Designing a nanobody against a halobacterial output domain

The target is a halobacterial output domain-containing protein from Halomicroarcula, possibly a single domain of it.

Target sequence: MRHANTLEFAPETTPTVSERVIHTIADRDGISPLDISPPLFDAVDPDALDRLCGDSDVTVAFEFAGYRVTVRDGSRVELTPLDAAGD

Starting nanobody, numbered sequentially along the chain: QVQLQESGGGSVQAGGSLKLSCAASGRTFDIYDMGWFRQAPGQDREFVATITASGLEIYADSVKGRFTISRDNAKNTGYLQMNSLKPEDTAVYYCAADKEDPFGNADEYEYWGQGTQVTVSS

Predicted structure:
Amino acid sequence: MRHANTLEFAPETTPTVSERVIHTIADRDGISPLDISPPLFDAVDPDALDRLCGDSDVTVAFEFAGYRVTVRDGSRVELTPLDAAGD
Amino acid sequence: QVQLQESGGGSVQAGGSLKLSCAASGRTFDIYDMGWFRQAPGQDREFVATITASGLEIYADSVKGRFTISRDNAKNTGYLQMNSLKPEDTAVYYCAADKEDPFGNADEYEYWGQGTQVTVSS
Repeated sequence: MRHANTLEFAPETTPTVSERVIHTIADRDGISPLDISPPLFDAVDPDALDRLCGDSDVTVAFEFAGYRVTVRDGSRVELTPLDAAGD
Repeated sequence: QVQLQESGGGSVQAGGSLKLSCAASGRTFDIYDMGWFRQAPGQDREFVATITASGLEIYADSVKGRFTISRDNAKNTGYLQMNSLKPEDTAVYYCAADKEDPFGNADEYEYWGQGTQVTVSS
């Protein structure tokens, strides 16, 4: 089978942690990634987040887009709604 | 110049909780990253957690899920909530601060507190 249908524009890469955070929230909220506000870089430096999460010895957490975002094991994104804790 | 003072250390049984504070003076705290490190006798200083000026929290794997770092910039104070404490957590805990991206590297922190002892008995 072939990677051929994606060879022209899709290099062999895993999604960055920043991409995973954005898509996880977009999927959960049922919106386009472009509709997430404020932008991720207002909450965290995305390049720093990606570098930190390349080291699987750390867990990273921050608040973004109505969630407490936790990244574990270098790639696993967990979301906890901030307003759910407000009860 | 920034001066840091830890408080809240003490003795607790395994499974217990403590909350450490790190009071900063001399400059506004809100532009600094603040970290916690610990050192047990005869061992190298170990990274515990950092909270950046923008609020990013970074935890060493050994404390994930048990410790929570936070800051209150209005009070120029950082905190480390330590839950589910284990005897292995026994150490002197140091607060540190720097304006650059210090993450978990102790060599990049410019300002350090005097340390507060945490002792966890089995």

All structures and binding effects described here are computed predictions, and none is a laboratory measurement.

1. Problem: The template, meaning the best design so far, is initially the starting nanobody. What do E57S and Y59D do to its CDR2 loop? Solution: Their predicted effect is negative. In the template, binder E57 and Y59 form backbone hydrogen bonds with target A61 and T59, like one strand pairing with another, and E57 makes a salt bridge to target R68. The edited nanobody cannot be placed reliably. Serine gives up the charge that suits R68, but either edit could be responsible.

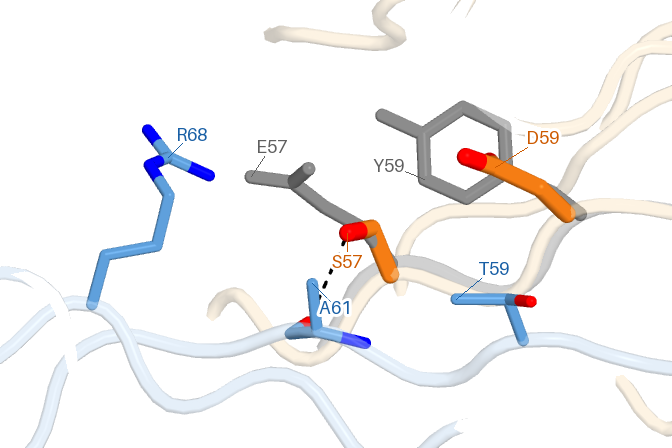
E57S and Y59D near target T59, A61 and R68, with old side chains gray, new ones orange and target residues blue. Each close-up shows one of several predicted models, with close polar atoms joined by dashes; the text counts only contacts that most of the models share.

2. Problem: How does the template respond to L56V in CDR2 together with F103Y in CDR3? Solution: With a large predicted gain. Binder V56 keeps leucine's contacts with target V44 and F62 but gives up V60. Binder Y103 rests against target L52, as phenylalanine did, and also reaches A48. Wider coverage of this helical surface may help, though the edits' contributions cannot be separated. Both enter the template.

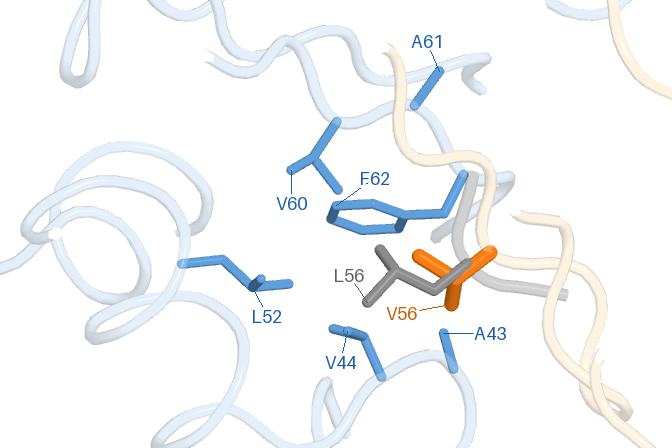
L56V beside target V44, V60 and F62.

3. Problem: What follows from I58G in CDR2? Solution: The modelled interface deteriorates. Binder I58 nestles against target L52, V58 and V60, whereas glycine only grazes V58, T59 and V60, probably leaving a hydrophobic patch unfilled. Elsewhere, binder Y103 loses target A48, and binder K64 loses its salt bridge to target D73 and lies near the like-charged R72.

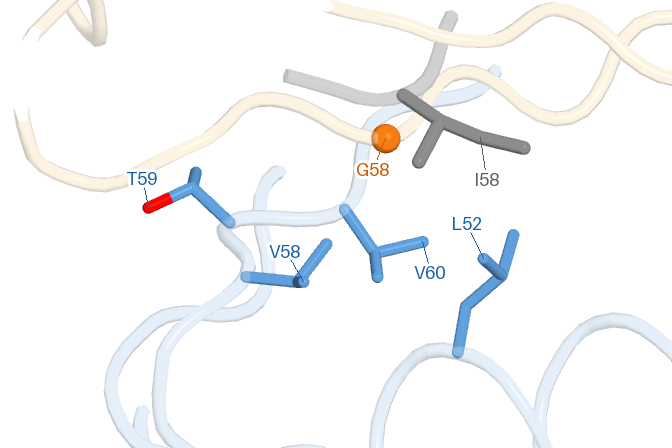
I58G with target L52, V58, T59 and V60.

4. Problem: How does I58L fare at the same position? Solution: It is predicted to be deleterious. Leucine still meets target L52, V58 and V60, so the contacts alone do not explain the result. Isoleucine branches closer to the backbone, which may suit the shape of this patch or the strand-like conformation better.

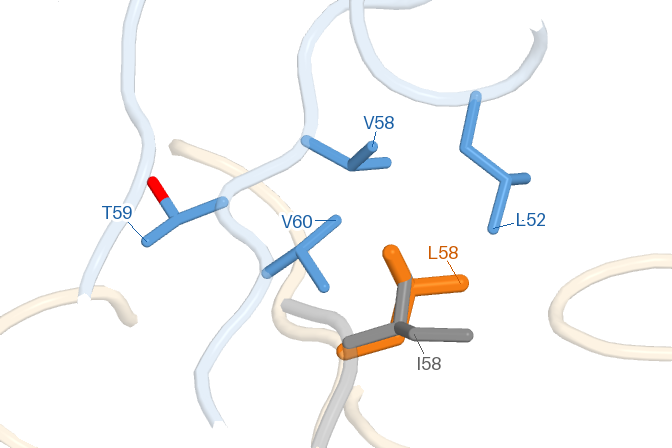
I58L facing target L52, V58 and V60.

5. Problem: What happens when V56I is combined with Y103S? Solution: There is a large predicted loss. Binder I56 touches target V44 but no longer F62, and the short, polar S103 has no lasting contact where tyrosine covered target A48 and L52. Hydrophobic contact shrinks at both sites, so either edit may contribute.

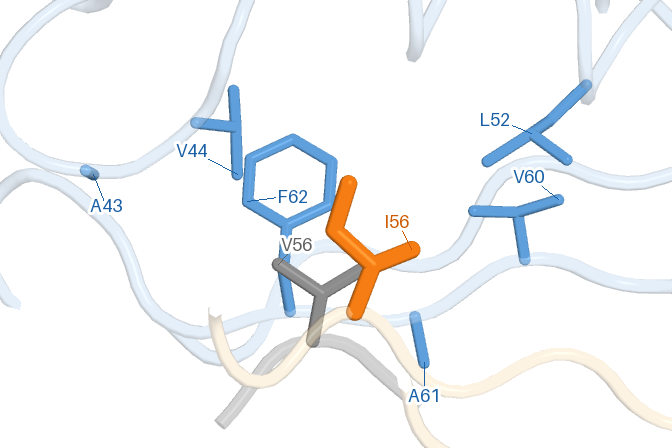
V56I near target V44 and F62.

6. Problem: What is the effect of Y59F, which removes a hydroxyl from CDR2? Solution: It is predicted to be neutral, and the template keeps tyrosine. Binder F59 makes the same hydrogen bond with target T59 as Y59 does. That bond joins the two backbones, which probably explains why the hydroxyl is dispensable.

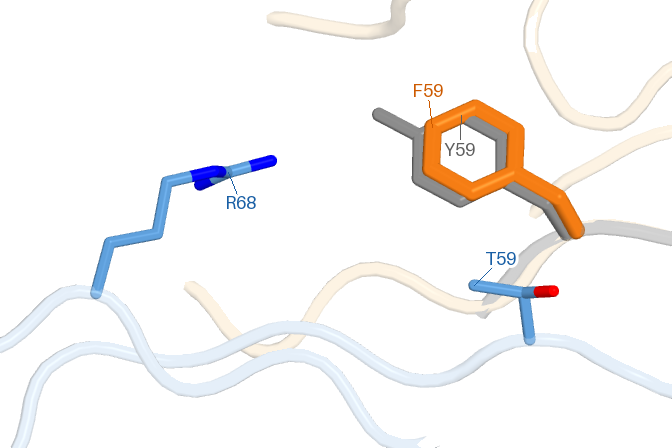
Y59F with target T59 and R68.

7. Problem: What about Y59I paired with Y103Q? Solution: The predicted effect is negative. Binder I59 preserves the backbone bond to target T59, but Q103 loses tyrosine's hold on target A48 and L52. In the binder framework, F47 and D61 gain contact with target V58, and D61 hydrogen-bonds to target T59, while K64 loses its salt bridge to target D73. Replacing the ring with a polar amide is a plausible cause, though it is not tested alone.

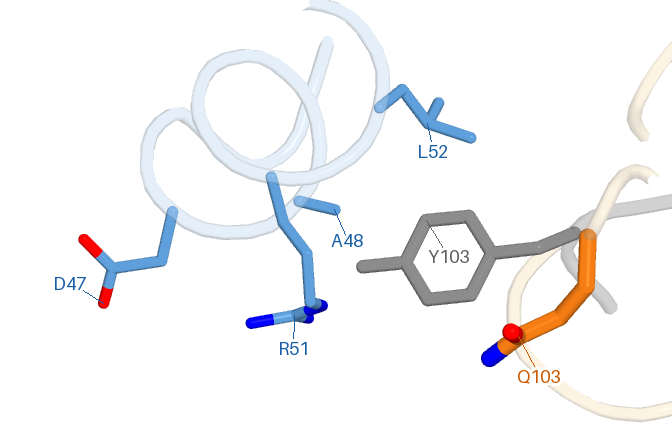
Y103Q beside target A48, R51 and L52.

8. Problem: What does an aromatic ring do in the edit I58F? Solution: It brings a large predicted loss. Binder I58 fits against target L52, V58 and V60, but with phenylalanine no dependable binding arrangement emerges. The rigid ring may be too bulky for the site, suggesting that hydrophobicity alone is not enough.

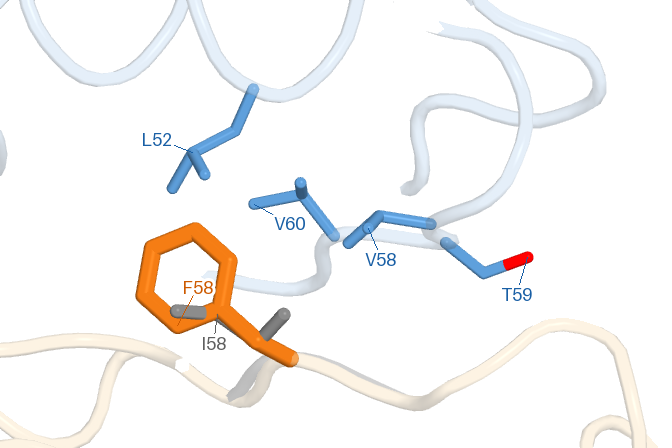
I58F among target L52, V58, T59 and V60.

9. Problem: How does E57W change the template? Solution: The modelled interface deteriorates. Binder W57 keeps the backbone bond and contact with target A61 and spreads onto F62 and E63. Binder F47 and D61 also reach target V58, and D61 bonds to the backbone of target T59. However, the salt bridge to target R68 is gone, suggesting that the charge pair matters more than the added surface.

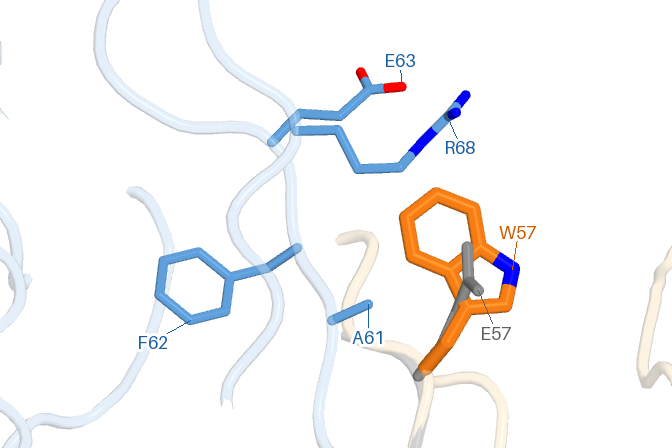
E57W with target A61, F62, E63 and R68.

10. Problem: What comes of making D101L and Y103F together in CDR3? Solution: A predicted loss. Binder position 101 has no persistent target contact as either aspartate or leucine. Binder F103 retains target L52 but loses A48. That fits a preference for tyrosine, although D101L could also disturb the loop indirectly.

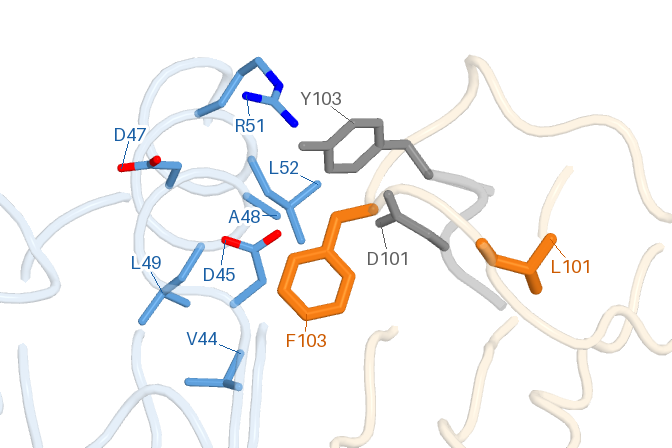
Y103F and D101L near target D45, A48 and L52.

11. Problem: What does G104I do in CDR3? Solution: The modelled interface improves greatly. Binder G104 has no regular contact with the target, while isoleucine brushes target L52, S56 and V58. Such light contacts do not fully explain so large a change. Isoleucine may shield the edge of the hydrophobic patch, or restrict a loop that glycine leaves flexible. G104I joins the template.

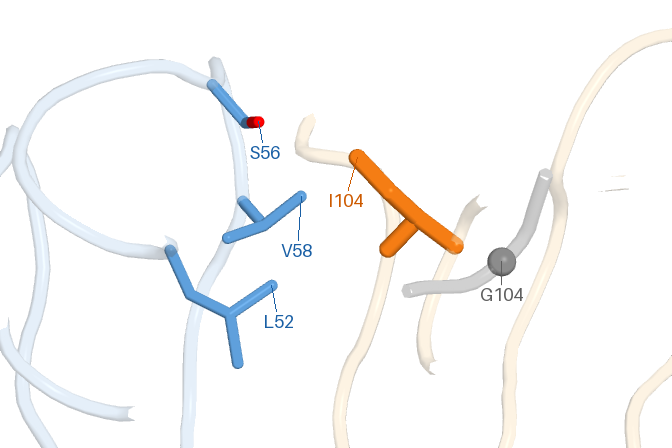
G104I next to target L52, S56 and V58.

12. Problem: How do D30S in CDR1 and T52S in CDR2 affect the design? Solution: The pair is predicted to be deleterious. Neither binder position consistently touches the target before or after editing, so the contacts offer no explanation. An indirect effect on loop shape is possible.

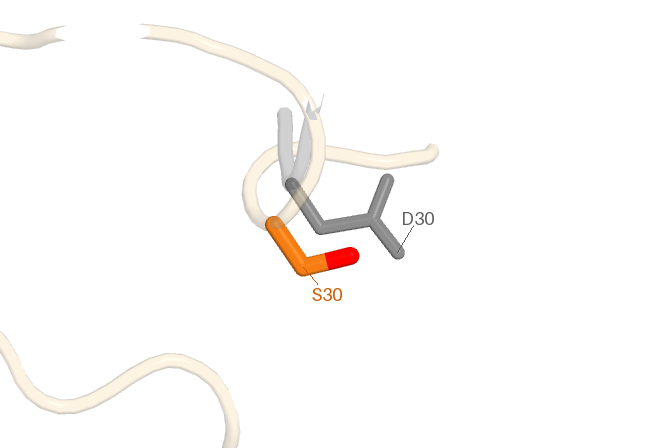
D30S, with no target residue close enough to be drawn.

13. Problem: What results from Y103F with I104S? Solution: The predicted effect is strongly negative. Binder F103 only skims target L52, where tyrosine lay against both A48 and L52. Binder S104 loses isoleucine's light touch on target L52, S56 and V58. Together the edits largely withdraw this part of CDR3 from the target, consistent with a need for hydrophobic coverage here.

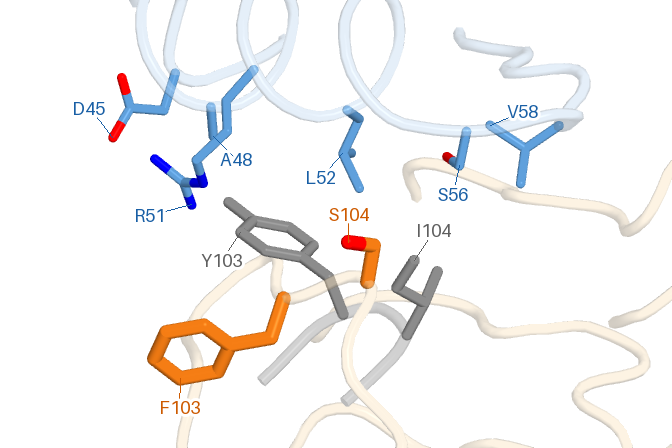
Y103F and I104S with target A48, L52, S56 and V58.

14. Problem: What is the effect of lengthening a CDR3 side chain with D107E? Solution: The modelled interface is essentially unchanged, and the template stays as it is. Binder position 107 keeps its negative charge and makes no sustained target contact in either form, so the extra length probably has little to act on.

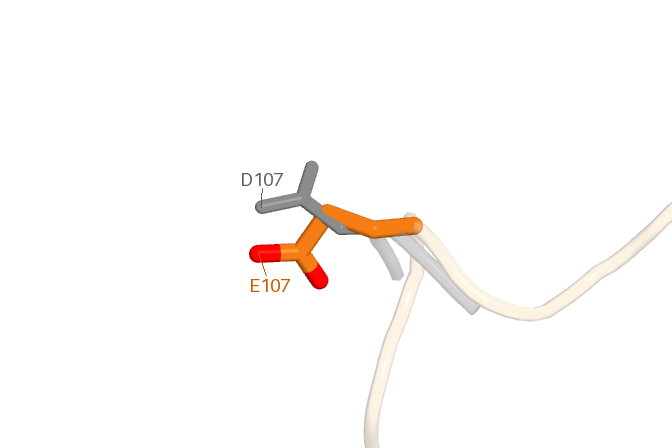
D107E, with no target residue near enough to show.

15. Problem: How does the template take E57D alongside Y103F? Solution: With a large predicted loss. Binder D57 retains the backbone bond to target A61 and the salt bridge to target R68, and also presses against A61. Binder F103 here touches both target A48 and L52, as tyrosine does. The contacts therefore do not account for the loss, and neither edit can be singled out.

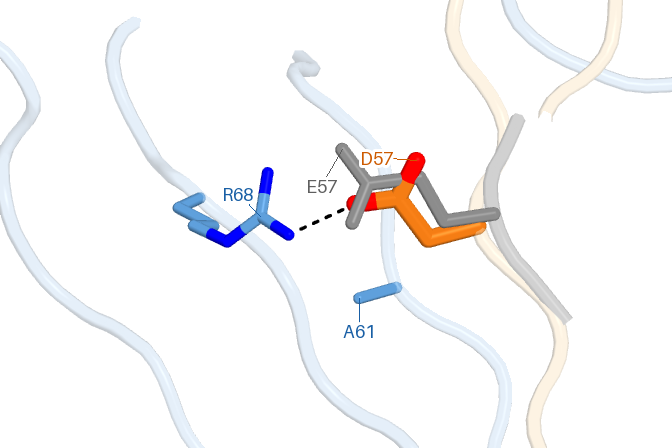
E57D beside target A61 and R68.

16. Problem: What happens when I58D places an acid in CDR2? Solution: The predicted effect is strongly negative. The contacts of binder I58 with target L52, V58 and V60 give way to a complex that cannot be modelled with confidence. Burying a carboxylate among nonpolar side chains would strip away its water without supplying a partner, a likely reason for the result.

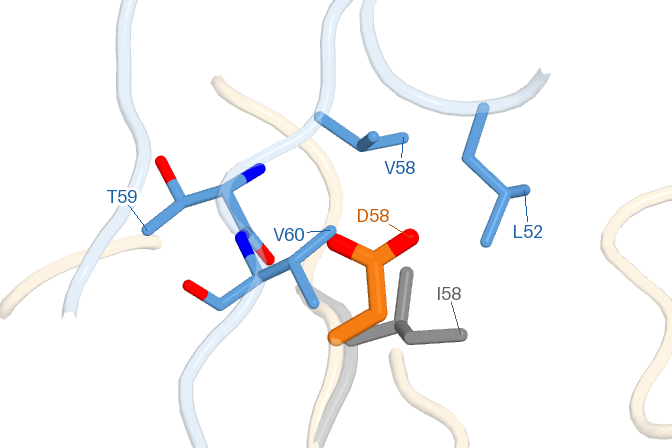
I58D laid onto the template's pose, with target L52, V58, T59 and V60.

17. Problem: What does K99L do in CDR3? Solution: It is predicted to be neutral and is not carried forward. Neither lysine nor leucine at binder position 99 engages the target steadily, which may be why even removing a charge makes little difference.

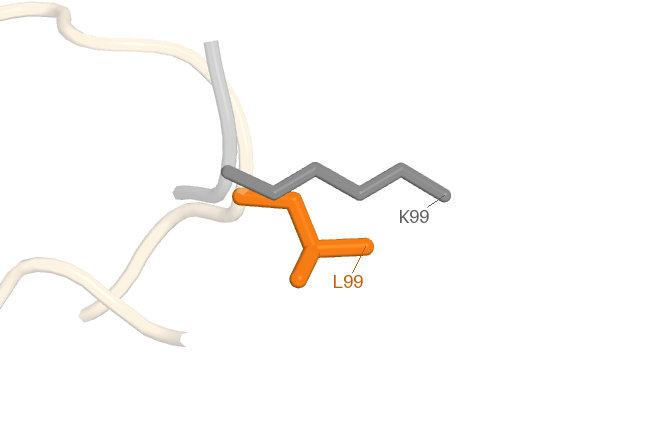
K99L, with no target residue within drawing range.

18. Problem: How do V56L and Y59I fare together in CDR2? Solution: Their predicted effect is negligible, so the template stands. Binder L56 meets target V44 and F62 just as valine does, and I59 keeps the backbone bond to target T59. Binder D61 adds hydrogen bonds to the backbones of target V58 and T59, without a net predicted gain. Unless the edits offset each other, both positions allow some latitude, hinting that the edits at 103 matter more in designs 2 and 7.

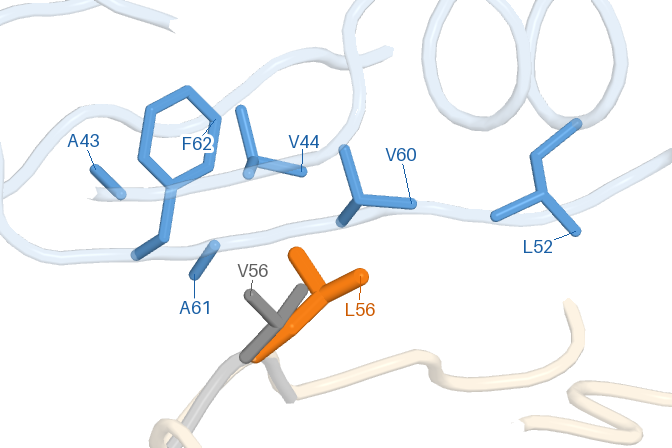
V56L near target V44, V60 and F62.

The best design overall is design 11, which carries L56V, F103Y and G104I. Its interface is modelled with confidence and shows a large predicted gain over the starting nanobody.

Final sequence: QVQLQESGGGSVQAGGSLKLSCAASGRTFDIYDMGWFRQAPGQDREFVATITASGVEIYADSVKGRFTISRDNAKNTGYLQMNSLKPEDTAVYYCAADKEDPYINADEYEYWGQGTQVTVSS

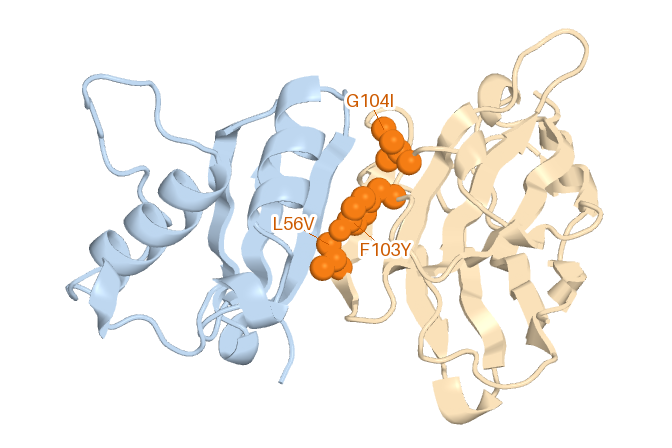
The final complex, with the target pale blue, the binder pale orange and side chains that differ from the start as orange spheres.

For this target, the predictions favor a CDR2 that pairs its backbone with target T59 and A61 while covering the neighboring hydrophobic surface. Binder position 58 appears especially selective: isoleucine against target L52, V58 and V60 is preferred over glycine, leucine and, above all, phenylalanine or aspartate. Position 57 does best as glutamate, paired with target R68. Position 56 suits valine, and apparently leucine, against target V44 and F62. Position 59 contributes through its backbone and accepts phenylalanine, and probably isoleucine. Binder framework residues D61 and K64 add contacts around target D57, V58 and T59, although they lie near the like charges of target D57 and R72, respectively.

In CDR3, the predictions favor tyrosine at 103, covering target A48 and L52, and isoleucine at 104 beside that patch. Every design that replaces Y103 shows a predicted loss, though each carries a second edit. The changes to avoid are those that empty, crowd or charge the site around binder I58, give up the salt bridge to target R68, or put polar side chains such as serine or glutamine at binder position 103, or serine at 104.